The target is a KTSC domain-containing protein from Pedobacter.

Target sequence: MKTRLLNTRNKIVTPSSGTTNHVDYAEHKQVLEIAYTGGKTYHYYNVDLNVWNEYRTEVLNGGSSGVFVNTRIKPVYHNYEQIY

Starting binder sequence: MTELERKLAALKEALGRLPGSPEERRADEAVARIMSSFAEEVRRASPEDRAAVRRLMERYGSGFASFRPRIEEALQ

Predicted structure:
């Protein structure tokens, strides 16, 4: 059992992504959760709601989760923790 | 679709295939090269092609929203 998952209503499963299995966001904590296809899951801290809204909108409208991660998350948010 | 749009779409597809987790450090160099190529293509574009790129970035669901900061910088 993975007890540290956010499991919020924001969770999006991304089965067509070669990069992520799911993304999630806890608005009150400002924590972005990314479960990578390699089996590891990360929490990124201090991620503004507006960034999450952009991520959600891109993914739900057919954009690439992997492109967003590699351009908007990984290069910017260095305060993170691997939770699995 | 313009030639620029095709090139940007190809760069987007290559970027989307890269691993994204923090420990995949070799992917960081590939991301940097792709973003640099993306910016250079936009910077060299004709006025007509630049207008097409702006329309692409503003179109809902286009898949290019994540590129907006780099594209806006290149279009200046």
């Amino acid at each position: 059992m993975k007890t540290r998952l956010l499991n919020t209503r924001n969770k999006i499963v991304t089965p067509s992504s070669g990069t992520t299995n799911h993304v999630d966001y806890a608005e009150h904590k400002q924590v972005l959760e990314i479960a990578y296809t390699g089996g590891k899951t990360y929490h990124y801290y201090n991620v503004d709601l507006n960034v999450w809204n952009e991520y959600r909108t891109e993914v739900l409208n057919g954009g690439s989760s992997g492109v967003f991660v590699n351009t908007r998350i990984k290069p910017v948010y260095h305060n993170y923790e691997q939770i699995y | 679709m313009t030639e620029l749009e095709r090139k940007l779409a190809a760069l987007k597809e290559a970027l989307g295939r890269l691993p994204g987790s923090p420990e995949e450090r070799r992917a960081d160099e590939a991301v940097a090269r792709i973003m640099s190529s993306f910016a250079e293509e936009v910077r060299r574009a004709s006025p007509e092609d630049r207008a097409a790129v702006r329309r692409l970035m503003e179109r809902y669901g286009s898949g290019f929203a994540s590129f907006r900061p780099r594209i806006e910088e290149a279009l200046q």

Every structure and binding outcome described here is a computed prediction, and nothing was measured.

The first variant, K12R/G20D/G63V, scores far below the starting design and has no reliable modelled pose. In the starting complex, binder loop residue G20 makes a backbone hydrogen bond to target Y36, while K12 and G63 only graze the target. A side chain at position 20 may crowd that close approach, although the three changes cannot be separated.

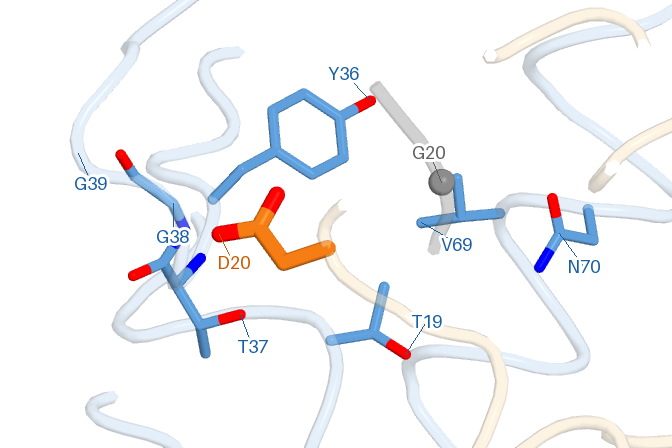
G20D laid onto the earlier pose near target T19 and Y36, with the old side chain in gray, the new one in orange and target residues in blue. Each close-up shows one of several predicted models, with close polar atoms joined by dashes; the text counts only contacts that most of the models share.

D28N/V31Q is predicted to bind more weakly than the incumbent, still the starting design. Both positions lie in binder helix 2, where D28 forms a salt bridge with target K74 and V31 rests against target N70. The amides remove a charge and a nonpolar surface, but the pose is too uncertain to show whether either matters.

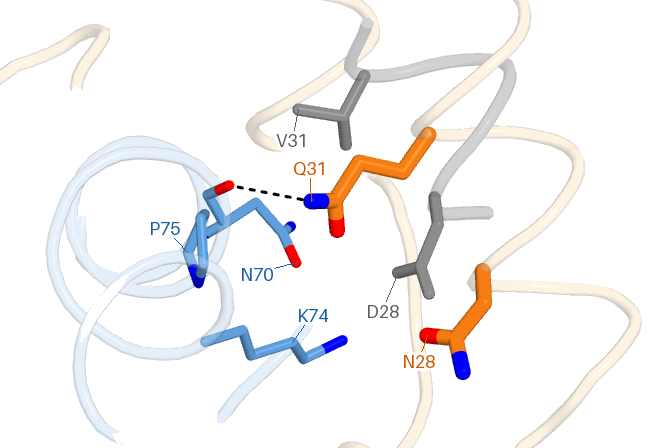
D28N and V31Q with target N70, K74 and P75.

With G20V/P22E/A65P, predicted affinity decreases sharply and the binder's placement becomes uncertain. The incumbent's P22 sits against target Y36, Y42 and Y80, an aromatic surface that probably suits a proline ring better than a carboxylate. Valine may also crowd position 20, and proline could distort binder helix 4.

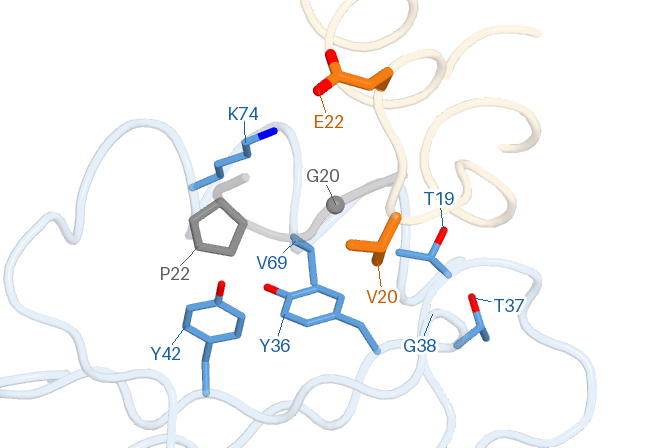
G20V and P22E laid onto the earlier pose near target Y36, Y42 and K74.

L15N/L18M/D28E comes out far behind in the prediction, without a dependable pose. Asparagine replaces the helix 1 leucine that covers target V67 and T71, plausibly weakening a hydrophobic contact. Binder L18 bonds to target T19 and N70 through its backbone, so the effect of methionine is harder to judge.

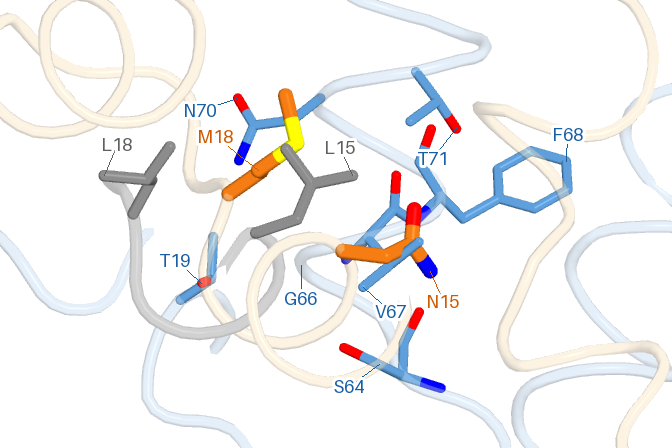
L15N and L18M laid onto the earlier pose near target T19, V67, N70 and T71.

G16T/G20Y/M35R is predicted to be very harmful, and no clear pose emerges. Binder G16 and G20 hydrogen-bond through their backbones to target T19 and Y36, respectively, and larger residues may obstruct this fit. Arginine also brings a charge to where binder M35 meets target T71.

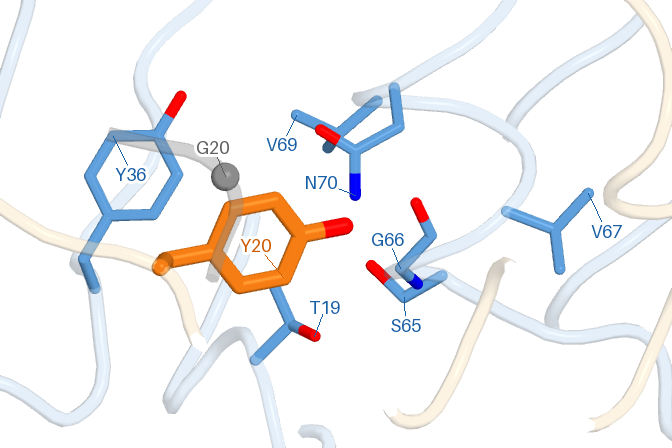
G20Y laid onto the earlier pose near target T19, Y36 and N70.

S21I/M35Q/S66I scores below the incumbent. Binder S21 lies against target Y36 and bonds through its backbone to target K74, while S66 meets target R72. Branched isoleucines may fit these sites poorly, but the new contacts cannot be modelled reliably.

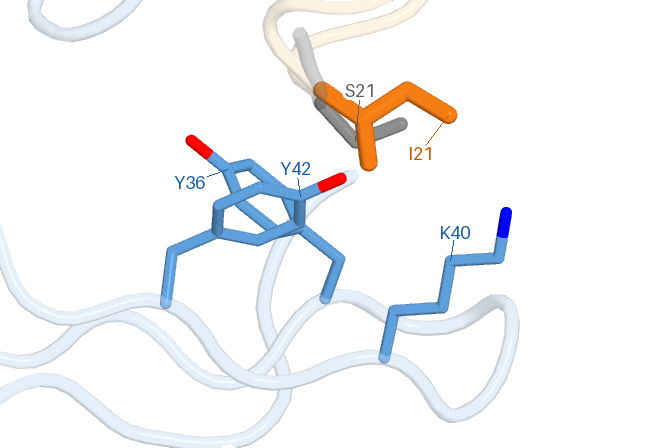
S21I with target Y36, K40 and Y42.

For F64L/S66D/F67N, predicted binding is much weaker and the pose is unresolved. Binder F67, in helix 4, leans on target V67, and asparagine would give up most of that nonpolar surface. Any benefit from offering an aspartate to target R72 is not evident in this combination.

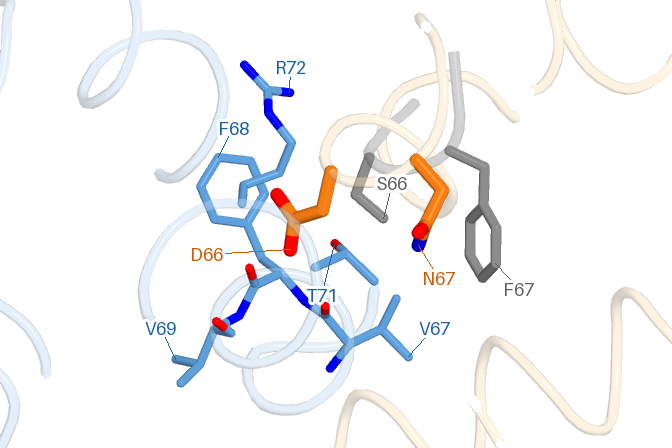
S66D and F67N laid onto the earlier pose near target V67, T71 and R72.

S21E/D28N/P69K is predicted to bind more tightly and becomes the incumbent. Binder E21 extends across target Y36, K40 and Y42, where serine's packing reached only Y36, and its charge may suit the nearby lysine. Binder N28 holds target K74 by a hydrogen bond, so the salt bridge appears dispensable. K69 makes no lasting contact, though removing a proline may relax helix 4. Elsewhere, binder S62 gains backbone bonds to target E58 and R72, while L15 loses its packing against target V67 and T71. No single change can be credited.

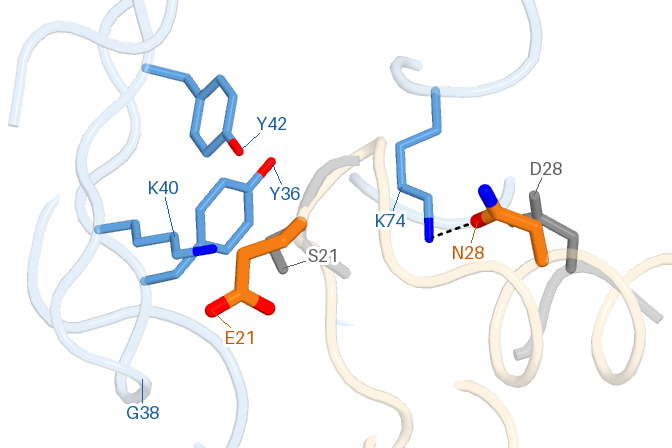
S21E and D28N with target Y36, K40, Y42 and K74.

L18W/E21Q/F64L scores far below the new incumbent and yields no trustworthy pose. A bulky tryptophan could disturb the backbone bonds from binder position 18 to target T19 and N70. The variant also removes the charge near target K40 and the ring of binder F64, which now contacts target V67.

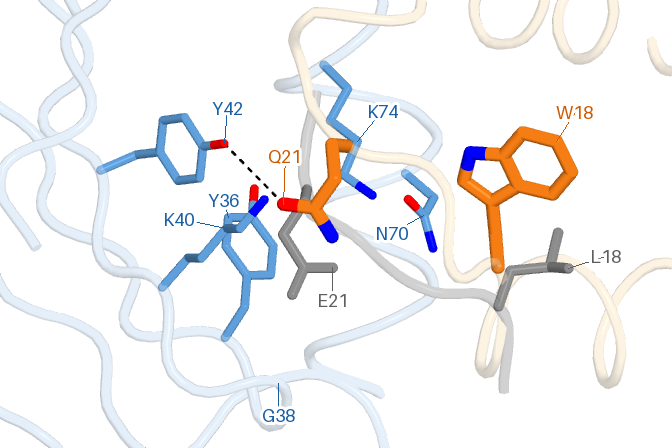
L18W and E21Q with target Y36, K40, Y42 and N70.

Predicted affinity decreases with K12R/R17N/F64R. Binder R12 gains a salt bridge to target E58 and contact with V67, but R64 gives up the phenylalanine's contact with target V67 and only brushes R72. Binder S62 and G63 lose backbone bonds to target E58 and T71, respectively, and position 17 remains peripheral. These losses appear to outweigh the new ion pair.

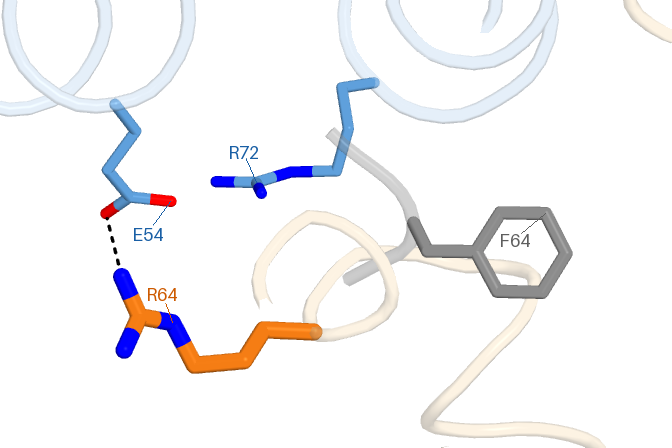
F64R near target E54 and R72, with the old binder laid onto the new pose.

A10E/V31Q comes out behind in the prediction. Binder Q31 keeps valine's contact with target N70 and adds a hydrogen bond to its backbone, while position 10 stays off the interface. Binder S62 loses its bond to target E58, but the contacts do not clearly explain the decline.

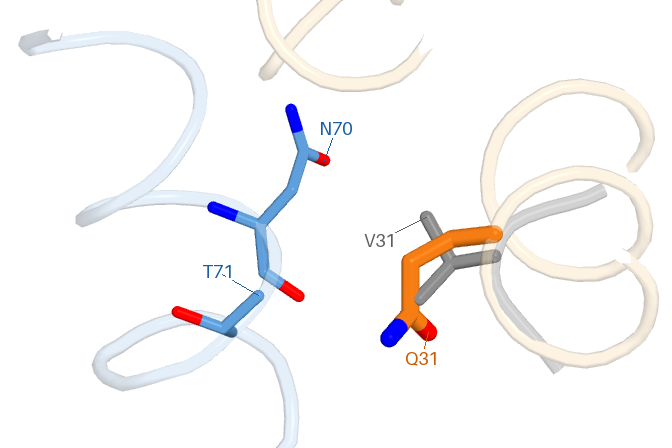
V31Q with target N70 and T71.

A10S/N28E/G63A is predicted to be harmful. Binder E28 lies against target K74 without the hydrogen bond of N28. A63 touches target E58 but lacks glycine's backbone bonds to E58 and T71, and the neighbouring S62 bond also disappears. Binder E23 gains a salt bridge to target K40, which apparently does not make up for the lost hydrogen bonds.

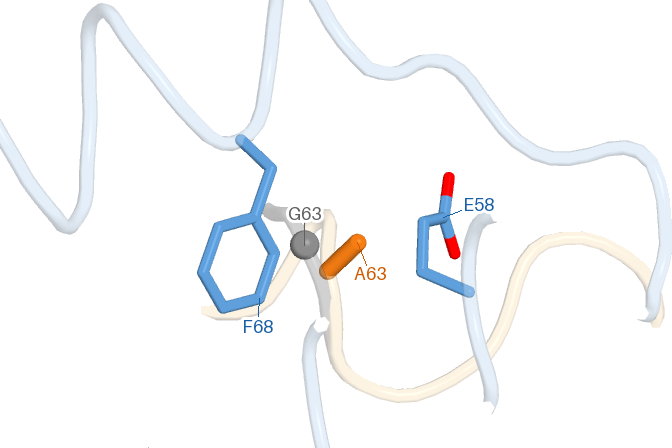
G63A with target E58 and F68.

P19V/N28S/A65I is predicted to bind far more weakly, with no settled pose. In the incumbent, both the backbone of binder P19 and the side chain of N28 engage target K74. Valine may loosen the loop, serine may be too short, and isoleucine adds bulk where A65 meets target R72.

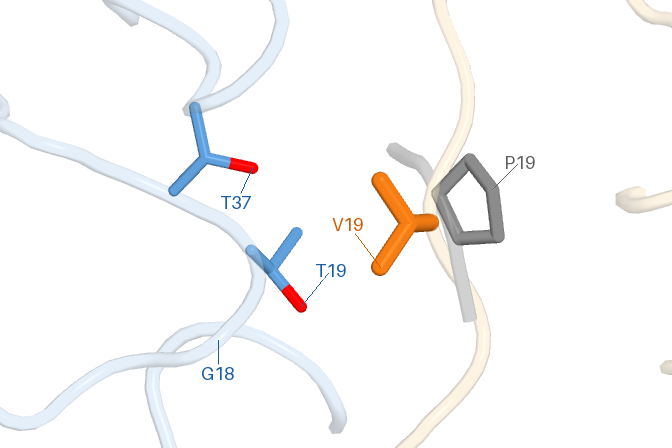
P19V with target G18, T19 and T37.

V31Q/E72V scores far below the incumbent, and its pose is unreliable. Binder V31 contacts target N70, whereas binder E72 has no persistent partner on the target. Valine could destabilize helix 4, but the contacts offer no explanation.

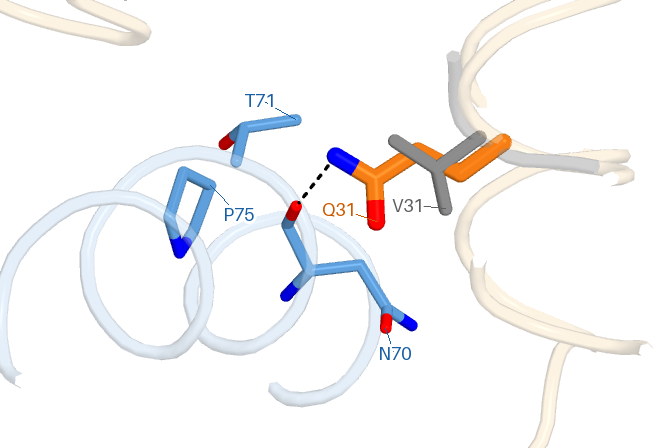
V31Q with target N70, T71 and P75.

With V31Q/L56K/R70Y, predicted affinity increases greatly, and this variant becomes the incumbent. Binder Y70 lays its ring against target T71, where arginine made no stable contact. Q31 again bonds to the backbone of target N70, and K56 in helix 3 stays off the interface. Binder S66 trades a hydrogen bond to the backbone of target T71 for one to R72. Since V31Q also occurs in three variants that fell behind, its partners probably matter here. The tyrosine is the most visible candidate, though it is never tested alone.

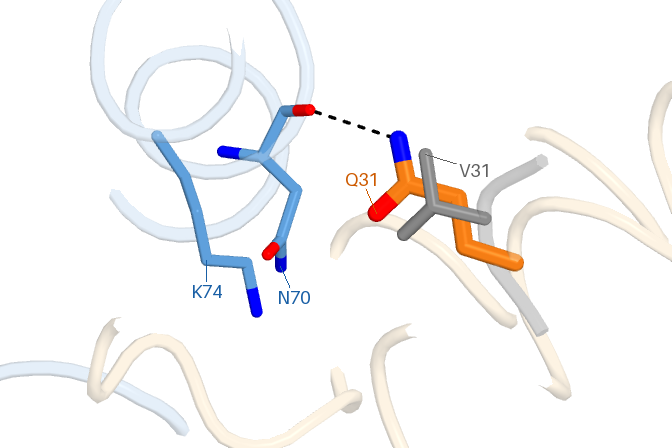
V31Q with target N70 and K74.

L15I/E23N scores above the incumbent and replaces it. Binder I15 preserves the contact with target V67 and the backbone bond to N70 that leucine makes in the preceding design. N23 keeps the hydrogen bond to target Y80 with a shorter, neutral side chain but less packing. No contact is gained, so the reason for the improvement is unclear.

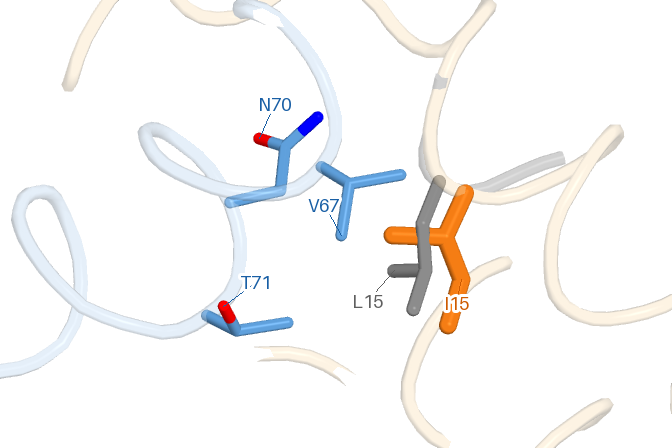
L15I with target V67, N70 and T71.

I15T/E21I is predicted to be strongly harmful, leaving the pose in doubt. Threonine offers target V67 less nonpolar surface, and isoleucine replaces the long glutamate that spans target Y36 and Y42. Earlier variants with a polar residue at binder position 15 or isoleucine at 21 also fell behind.

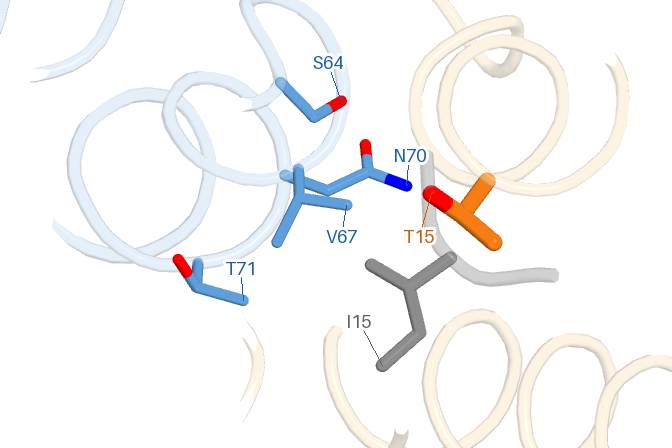
I15T with target S64, V67, N70 and T71.

R17F/N28T/A65Q comes out far behind in the prediction and cannot be placed with confidence. Threonine may be too short to reach target K74 as binder N28 does, and glutamine may disturb the backbone bond now linking binder A65 to target E58. Binder R17 only skims target T19, leaving little evident role for an aromatic ring.

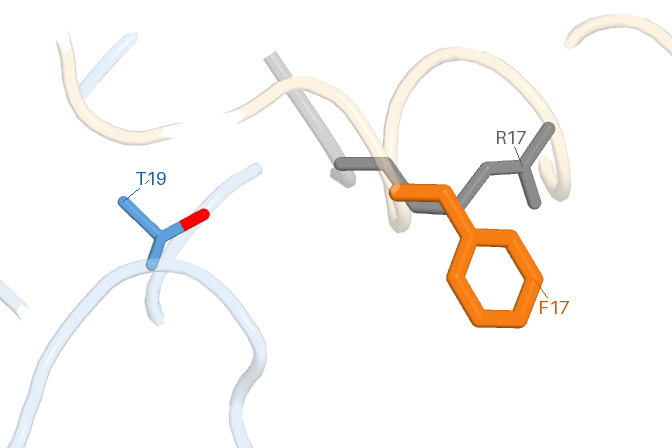
R17F laid onto the earlier pose near target T19.

The best design overall carries S21E/D28N/P69K, V31Q/L56K/R70Y and L15I/E23N. It scores far above the starting design, and its interface is predicted with confidence.

Final binder sequence: MTELERKLAALKEAIGRLPGEPNERRANEAQARIMSSFAEEVRRASPEDRAAVRRKMERYGSGFASFRKYIEEALQ

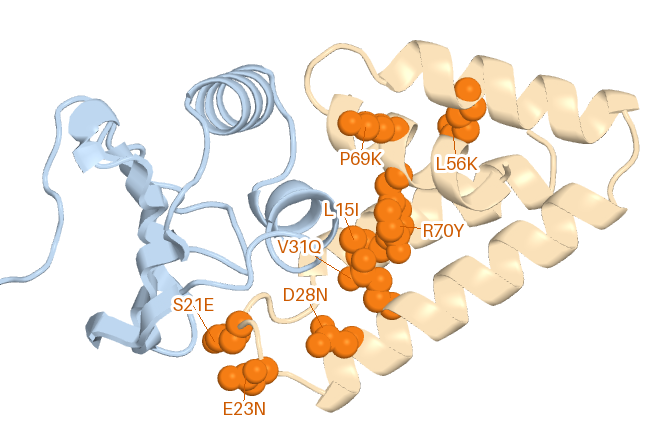
The final complex, with the target in pale blue, the binder in pale orange and side chains that differ from the start as orange spheres.

The predictions favor a binder whose residues 15–20 make backbone hydrogen bonds to target T19, Y36, N70 and K74, with G16, L18, P19 and G20 retained. Binder E21 and P22 cover the target's Y36, Y42 and Y80 surface, and N23 bonds to Y80. Neutral amides suit binder positions 28 and 31, reaching target K74 and the N70 backbone, although Q31 comes out ahead only alongside L56K/R70Y. Target V67 is best served by nonpolar binder residues, namely I15, F64 and F67, and target T71 by the ring of Y70. Small residues at binder positions 63, 65 and 66 appear to allow close contact around target E58 and R72.

The predictions argue against side chains at binder position 20, polar replacements at 15, 64 or 67, isoleucine at 21, and new salt bridges gained at the cost of backbone hydrogen bonds. Because every variant combines several changes, these preferences are inferences rather than isolated effects.